Designing an antibody Fv against ribosomal protein eL20

The target is large ribosomal subunit protein eL20, or possibly one domain of it: MKAYRASGTFRSGKRDQPFTLDLVAEDDTDAENRVFSNFGSRHGTPRRFVRIESLETINPSKSTAPVVVAHFRGSATSEEE

The starting Fv, numbered sequentially along each chain, is: VH: QVQLVQSGGGVVQPGRSLKLSCLASGYTFTSHNMNWVKQRPGRGLEWIGRIIGYNGRTHYNQDFKDRFTISRDKSKNTLYLQMNSLRPEDTAVYYCARSVDITGLDWGQGTLVTVSS VL: DIQMTQSPSTLSASVGDRVTITCKASENVSTRFSWYQQKPGKAPKLLIYGASSLETGVPSRFSGSGSGTDFTLTISSLQPDDFATYYCGQNYNFRWTFGQGTKVEVK

Backbone model:
């Protein structure tokens, strides 16, 4: 499991809205699927109206997202980076 | 440290083609979007397009879409700009640029392209 | 396209001066905004990303502020190395556009 940062746009009403979302996933394919599922369940946004413009792995310590913090607190080695 | 080393420029006649290269190092090549930007003297900076790091999809400024193609070779950590049907107004310095947190760009040293008879 | 307009186009200043450059976007770009320094014959150098985050290795005399449509680059005490042209840029809509540049030159 790795920390990911996704950025892009989603349709909200008549306009595209930018997003940035930190999440935990196994690989790029899993991360992409989790991004689409997040917008489907949270915003009711069909996959065709979500565009992922950036998807990168990040150091978990650089994220303040609760899901990332909770997942990596107990699994890290003594190295903070 | 991130380095973007550009090559492939030169003087070419109108109507010809040229392929620019950008060798990337110091980061995971597919983890960041890569861009091409044109700078003509007195015309400022003009975005050409990008390739998305994780999936390789490309998006273009419409002014360039018909003649310019962005590609990459992941095994060589190299980004390319294929420029076809070159015109005198394509004379410029061309930069490759790596996305920094989608809000900024890290730039290569630039490649001069001169299109003249 | 989102238009970026810088003010002033040219600024004359002396070493030690506080220098302020502004950039106005034609629509809200949130903080998806950056400042660049460019010297003749050189590539642009990233100074500020995310409107206010200082890039690694950039002197602390540089600072950025603003959100939405109005952005400011400040050099608190101008140094000889700071005479250059400065550009703003936005990526709110994932289609980069840049300001026309501000040349900071010796008074």
């Amino acid at each position: 499991m790795k920390a990911y940062r996704a950025s892009g746009t989603f349709r909200s009403g008549k306009r595209d809205q930018p997003f940035t979302l930190d999440l935990v996933a196994e690989d790029d394919t899993d991360a992409e699927n989790r991004v689409f599922s997040n917008f489907g369940s949270r915003h009711g946004t069909p996959r065709r109206f979500v565009r992922i413009e950036s998807l990168e792995t990040i150091n978990p310590s650089k994220s303040t997202a609760p899901v990332v913090v909770a997942h990596f607190r107990g699994s890290a080695t003594s190295e903070e980076e | 440290q991130v380095q973007l080393v550009q090559s492939g420029g030169g003087v070419v006649q109108p109507g010809r083609s040229l392929k620019l290269s950008c060798l990337a190092s110091g980061y995971t090549f597919t983890s960041h979007n890569m861009n091409w930007v044109k700078q003509r003297p007195g015309r400022g900076l003009e975005w050409i397009g990008r390739i998305i790091g994780y999936n390789g999809r490309t998006h273009y400024n419409q002014d360039f879409k018909d003649r310019f193609t962005i590609s990459r070779d992941k095994s060589k950590n190299t980004l390319y700009l294929q420029m076809n049907s070159l015109r005198p107004e394509d004379t410029a310095v061309y930069y490759c640029a790596r996305s920094v947190d989608i809000t900024g760009l890290d730039w290569g040293q630039g490649t001069l392209v001169t299109v003249s008879s | 396209d989102i238009q970026m307009t810088q003010s002033p186009s040219t600024l004359s200043a002396s070493v030690g001066d506080r220098v302020t450059i502004t950039c106005k976007a034609s629509e809200n770009v949130s903080t998806r905004f950056s400042w660049y320094q460019q010297k003749p014959g050189k590539a642009p150098k990233l100074l500020i990303y995310g409107a206010s985050s200082l890039e690694t290795g950039v002197p602390s005399r540089f600072s950025g502020s603003g959100s939405g449509t109005d952005f400011t680059l400040t050099i608190s005490s101008l140094q000889p190395d700071d005479f250059a042209t400065y550009y703003c840029g936005q990526n709110y809509n994932f289609r980069w556009t840049f300001g026309q540049g501000t040349k900071v030159e010796v008074k």

Structures and outcomes alike are computational: a prediction, not an assay, decides each verdict.

1. Heavy N33 hydrogen-bonds to the backbone of target E53, heavy Y54 hydrogen-bonds to target E32 and lies against target I52 and L55, and heavy I102 rests on target S7. Is binding preserved in the heavy N33G/Y54R/I102P mutant? No, it is predicted to be greatly reduced. No reliable pose emerges, so the changes cannot be judged separately.

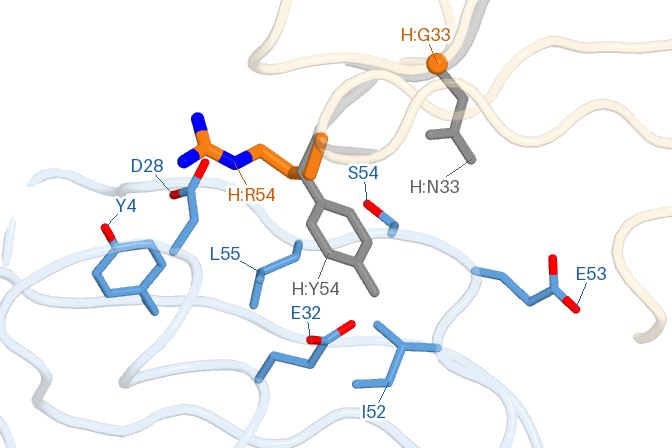
Heavy Y54R and N33G are laid onto the earlier pose near target E32, E53 and L55, with old side chains gray, new ones orange and target residues blue. Throughout, dashed lines are the polar contacts of just the one model drawn; the text follows the consensus of the predictions, so the two can differ.

2. Heavy S31 grazes target L55 and E56, while heavy N33 and light R32 hydrogen-bond to the backbones of target E53 and F19, respectively. What does heavy S31L/heavy N33Y/light R32F do to affinity? It lowers predicted affinity sharply, leaving the placement uncertain. Bulkier side chains may fit poorly against this polar stretch.

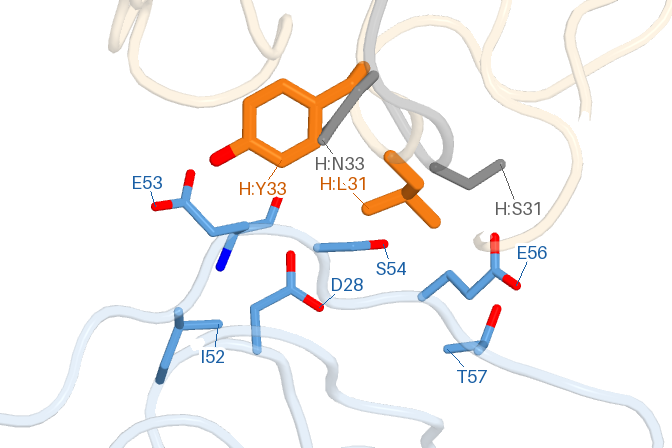
Heavy S31L and N33Y are laid onto the earlier pose near target E53, S54 and E56.

3. Heavy I52 leans on target E53, heavy S99 has no lasting contact, and light Y92 lies against target P18. Does heavy I52E/heavy S99V/light Y92L make a weaker binder? Yes, a much weaker one in the prediction, with no dependable pose. A glutamate beside target E53 may be repelled, though it is not tested alone.

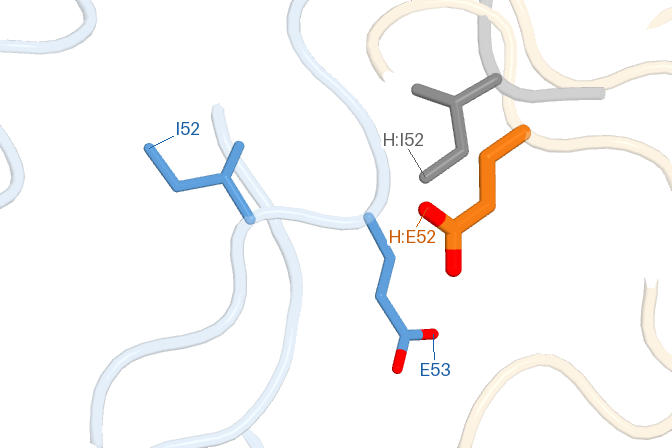
Heavy I52E is shown with target I52 and E53.

4. Heavy H32 only brushes target E56, and light R32 bonds to the backbone of target F19. Should we expect heavy H32R/light R32T to leave binding intact, or change it? Change it for the better, by prediction, and this becomes the running best. Heavy R32 lies along target E56, forms a salt bridge with it and hydrogen-bonds to the backbone of target T57. Heavy H59 gains a hydrogen bond to target E53, while light T32 makes no lasting contact. A long, positive side chain plausibly suits this acidic strand, though the two changes share the result.

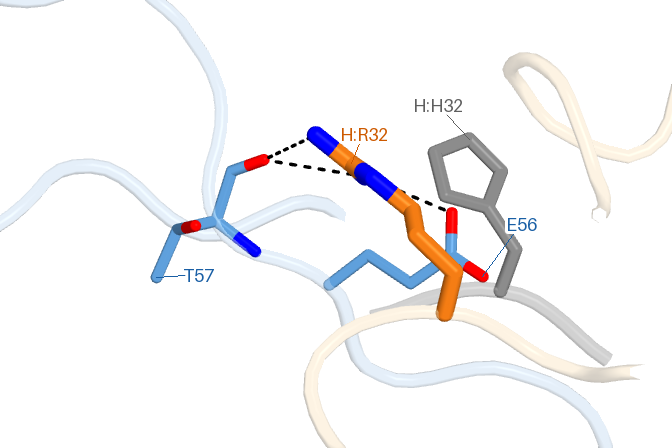
Heavy H32R is shown with target E56 and T57.

5. In the running best, heavy N33 bonds to the backbone of target E53 and, through its own backbone, to target E56; light T32 is unengaged. How would heavy N33D/light T32Y change the interaction? It would weaken it greatly, the prediction says. Heavy D33 keeps the backbone bond to target E56 but loses the other and brings like charges together. Light Y32 hydrogen-bonds to target T20, while light F94 leaves target T9. Repulsion with no new bond from the aspartate may contribute.

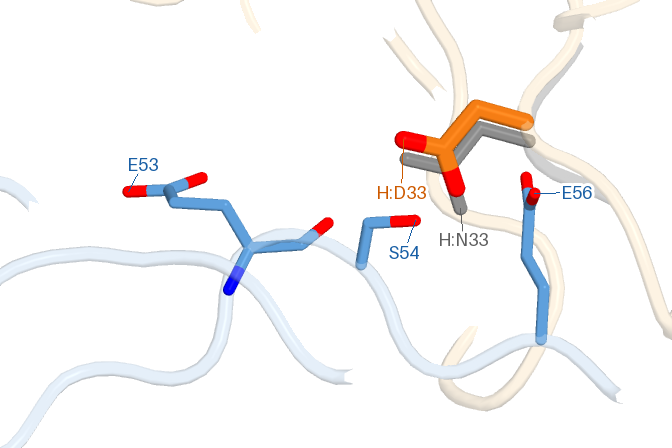
Heavy N33D is shown with target E53, S54 and E56.

6. Heavy N33 still bonds to target E53 and E56, and light Y92 rests on target P18. How is the thermodynamic favourability of binding affected by heavy N33M/light Y92R? It is predicted to fall steeply. Light R92 stays on target P18, but heavy M33 merely grazes target E53. Heavy H59 loses its bond to that glutamate, and heavy I102 leaves target S7. Methionine probably cannot sustain this polar network.

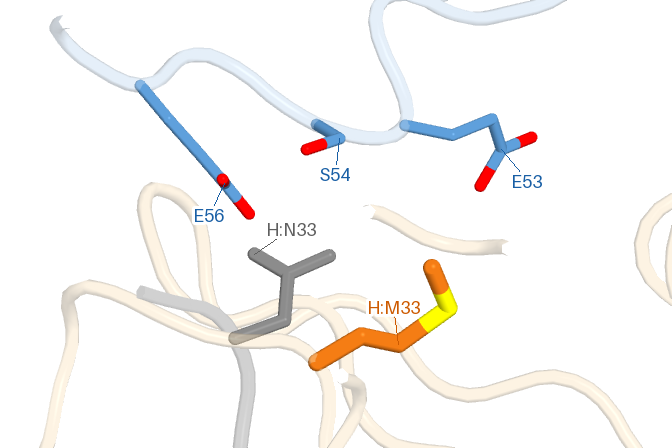
Heavy N33M is shown with target E53, S54 and E56.

7. Heavy R32 holds target E56 and T57, while heavy Y54 covers target D28, I52 and L55 and bonds to target E32. Is binding preserved in the heavy R32W/Y54H mutant? No, predicted binding is much reduced, and no trustworthy pose remains. Tryptophan cannot form the salt bridge, which may be part of the reason.

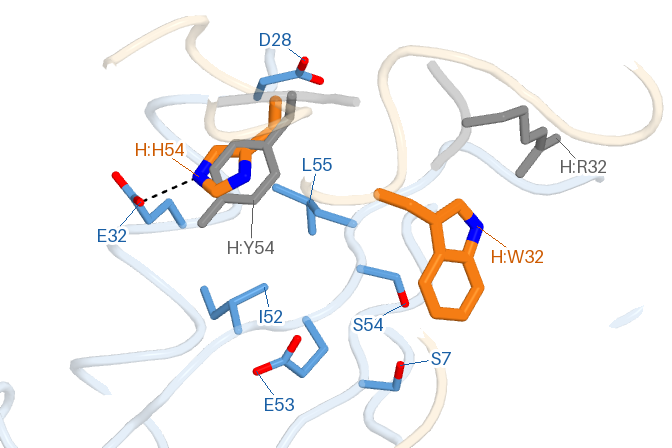
Heavy Y54H and R32W are shown with target D28, E32, I52 and L55.

8. Heavy N33 bonds to target E53 and E56, heavy I52 leans on target E53, and light Y92 on target P18. What does heavy N33D/heavy I52V/light Y92R do to affinity? It raises predicted affinity, and all three changes enter the running best. Heavy D33, though close to the like charge of target E56, hydrogen-bonds to target S54; heavy V52 only skims target E53; light R92 keeps target P18 and bonds to target T20. Heavy D101 and I102 add contacts with target R5, and heavy D101 reaches target I58. Heavy H59 loses its bond, and heavy R32 and Y54 lose some packing. Both heavy N33D and light Y92R appeared in losing mutants, so context matters: perhaps the smaller valine lets the aspartate settle against target S54.

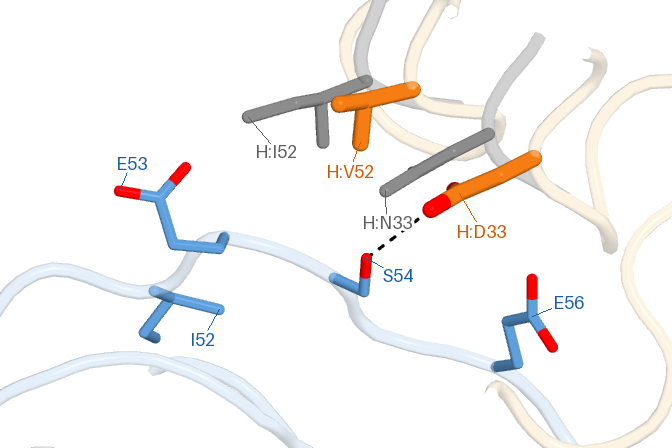
Heavy N33D and I52V are shown with target E53, S54 and E56.

9. Heavy I102 now touches target R5, S7, S54 and E56, while light T32 remains free. Does heavy I102T/light T32M make a weaker binder? Yes, far weaker, as modelled. Heavy T102 only brushes the surface, heavy D101 loses its backbone bond to target R5 and its contact with target I58, and light M32 finds no partner. In this setting, the lost packing seems to go uncompensated.

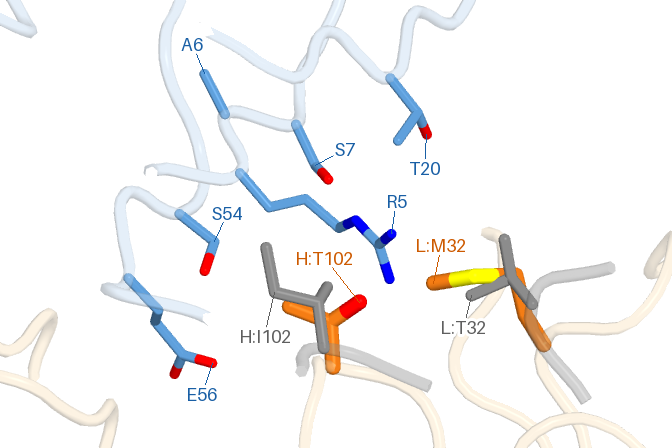
Heavy I102T and light T32M are shown with target R5, S7, T20, S54 and E56.

10. Heavy R32 holds target E56 and T57, light T32 is free, and light R92 contacts target P18 and T20. Should we expect heavy R32H/light T32R/light R92Y to leave binding intact, or change it? Change it for the worse, by prediction. Light R32 bonds to target S7 and heavy S31 to the backbone of target T57, but the salt bridge to target E56 and the bond to target T20 disappear. The new contacts apparently fall short of replacing them.

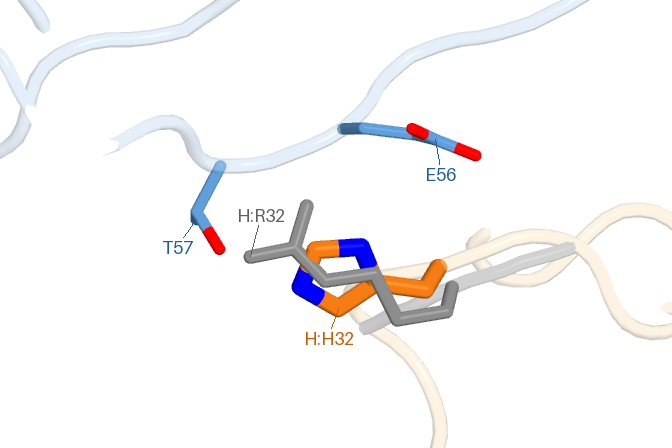
Heavy R32H is shown with target E56 and T57.

11. Heavy R32 pairs with target E56, and heavy D33 bonds to target S54. How would heavy R32H/D33N change the interaction? It is predicted to weaken it greatly. Heavy H32 rests on target E56 without a salt bridge, and heavy N33 bonds to the backbone of target E53 instead of to target S54. Relieving the like-charge contact seemingly cannot repay those losses.

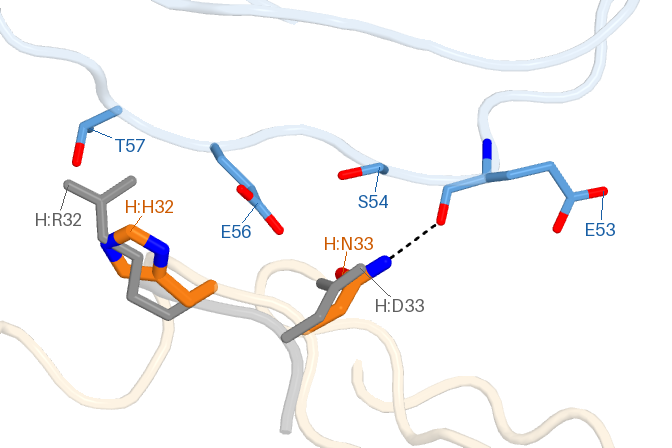
Heavy D33N and R32H are shown with target E53, S54, E56 and T57.

12. Heavy R50 forms a salt bridge with target E53, heavy Y54 contacts target D28, E32, I52 and L55, and light R92 contacts target P18 and T20. How is the favourability of binding affected by heavy R50K/heavy Y54K/light R92K? It goes far down in the prediction, with no settled pose. Positive charge alone seems insufficient; arginine's broader hydrogen-bonding group may matter.

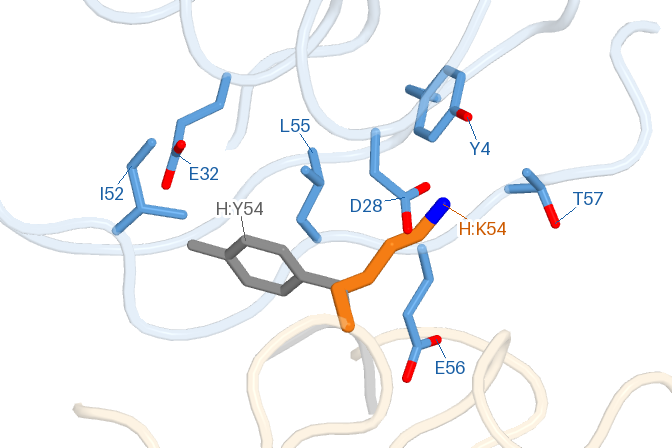
Heavy Y54K is laid onto the earlier pose near target D28, E32, I52 and L55.

13. Heavy R32 pairs with target E56, heavy D33 bonds to target S54, and heavy V52 skims target E53. Is binding preserved in the heavy R32H/D33S/V52E mutant? No, it is predicted to be greatly reduced. Heavy S33 bonds to target E56 and heavy E52 to target S54, but heavy H32 hardly reaches the target and heavy Y54 loses its bond to target E32. Removing a positive charge beside an acidic strand is a plausible cost.

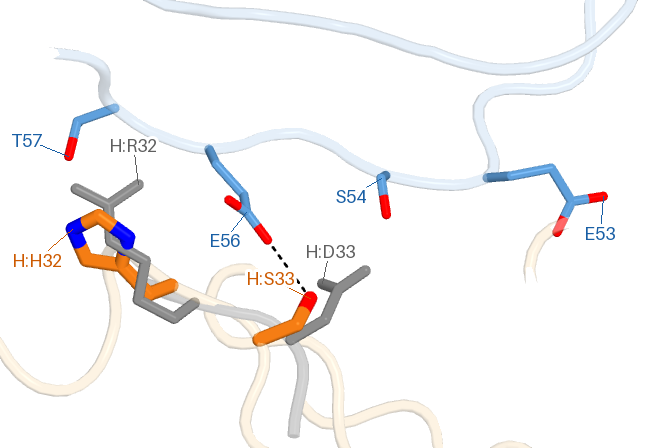
Heavy D33S and R32H are shown with target E53, S54, E56 and T57.

14. Heavy R32 and R50 form salt bridges with target E56 and E53, respectively. What does heavy R32S/R50S do to affinity? It lowers predicted affinity drastically, and no credible pose is found. Serine is short and neutral, so presumably neither glutamate is held.

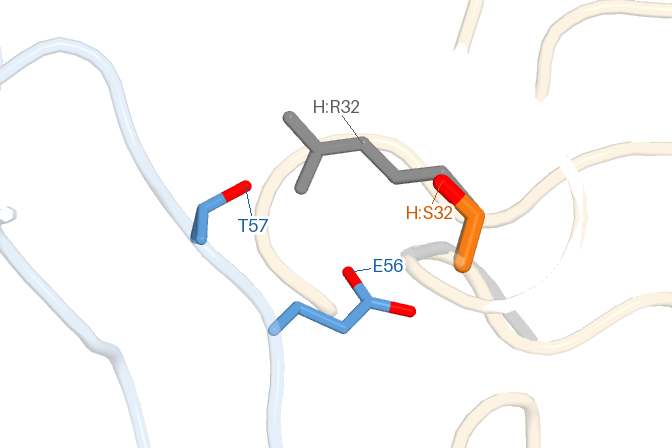
Heavy R32S is laid onto the earlier pose near target E56 and T57.

15. Heavy R32 holds target E56 and T57, heavy D33 bonds to target S54, and heavy T103 grazes target R5. Does heavy R32T/D33G/T103N make a weaker binder? Yes, a far weaker one is predicted. Heavy T32 merely rests on target E56, heavy G33 keeps only its backbone bond to that residue, and heavy N103 still grazes target R5. The missing salt bridge and side-chain hydrogen bonds are the likely cause.

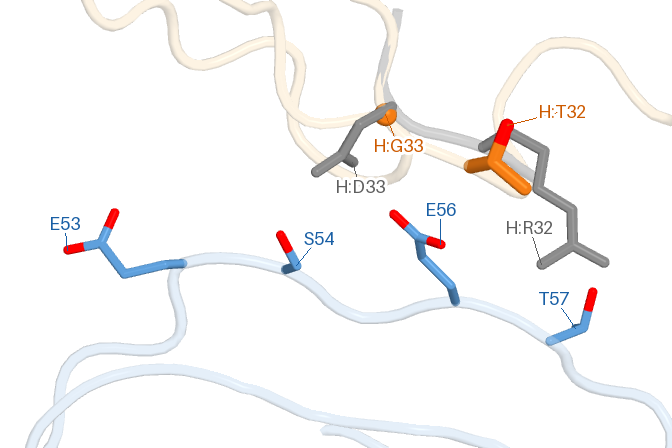
Heavy D33G and R32T are shown with target E53, S54, E56 and T57.

16. Heavy Y54 contacts target D28, E32, I52 and L55, and heavy I102 touches target R5, S7, S54 and E56. Should we expect heavy Y54G/I102T to leave binding intact, or change it? Change it for the better, by prediction, giving a new running best. The pose shifts: heavy G54 and S31 make backbone-to-backbone hydrogen bonds with target L55 and T57, respectively, and heavy T30 bonds to target D28. Heavy T102 touches only lightly, heavy D101 loses contacts, and light R92 leaves target P18. Since heavy I102T also appeared in a losing mutant, removing the ring may be what lets the backbones meet, though neither change is isolated.

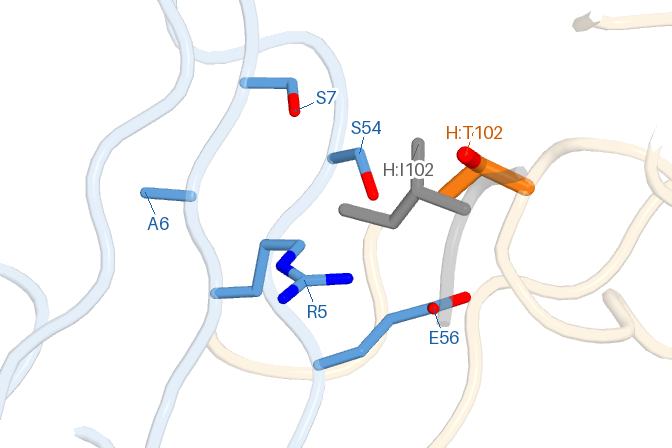
Heavy I102T is shown with target R5, S7, S54 and E56.

17. Heavy R32 holds target E56 and T57, heavy D33 engages target S54 through E56, and light F94 lies on target S7, G8 and E53. How would heavy R32N/heavy D33G/light F94Y change the interaction? It would weaken it greatly in the prediction, leaving no reliable pose. Stripping the central polar side chains could account for this, so the tyrosine's own effect is unknown.

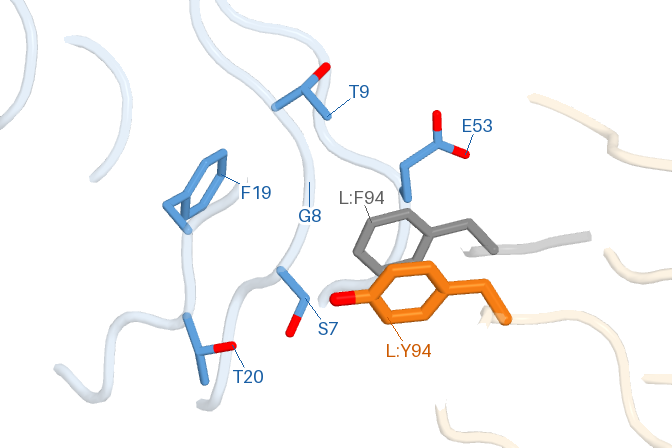
Light F94Y is shown with target S7, G8, T9 and E53.

The best design overall is mutant 16, carrying heavy H32R/N33D/I52V/Y54G/I102T and light R32T/Y92R. It has a confidently modelled interface and is predicted to bind far better than the start: VH: QVQLVQSGGGVVQPGRSLKLSCLASGYTFTSRDMNWVKQRPGRGLEWIGRIVGGNGRTHYNQDFKDRFTISRDKSKNTLYLQMNSLRPEDTAVYYCARSVDTTGLDWGQGTLVTVSS VL: DIQMTQSPSTLSASVGDRVTITCKASENVSTTFSWYQQKPGKAPKLLIYGASSLETGVPSRFSGSGSGTDFTLTISSLQPDDFATYYCGQNRNFRWTFGQGTKVEVK

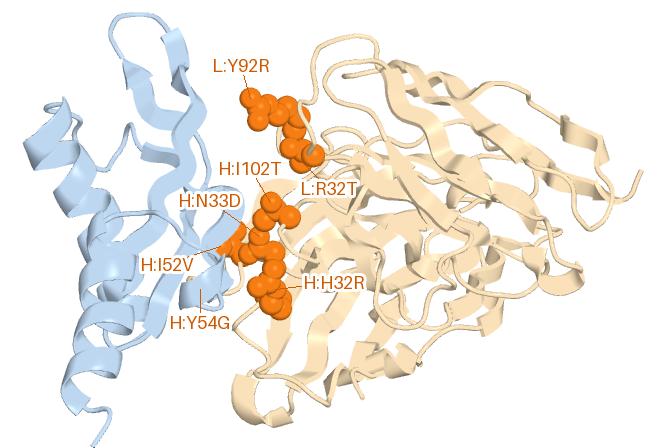
The final complex is shown with the target pale blue, the binder pale orange and side chains that differ from the start as orange spheres.

What does this target want? The predictions favor a binder that follows the acidic strand from target R51 to T57, with arginine at heavy 32 for target E56 and at heavy 50 for target E53. Every mutant replacing either arginine does worse, although each carries other changes too. Between those glutamates, the predictions favor aspartate at heavy 33, bonding to target S54, in company with a compact valine at heavy 52. Glycine at heavy 54, introduced with threonine at heavy 102, joins heavy S31 in pairing with the strand's backbone.

Around this core, polar side chains complete the modelled interface: heavy T30 meets target D28, heavy N55 meets target E32, heavy H59 meets target R51 and E53, and heavy S99 meets target E56. Light F94 supplies an aromatic face over target S7 and G8.

The predictions discourage combinations with bulky residues at heavy 33, glutamate at heavy 52, or arginine, lysine or histidine at heavy 54. They also caution against judging a change apart from its companions, since heavy N33D, heavy I102T and light Y92R each appear in both winning and losing mutants.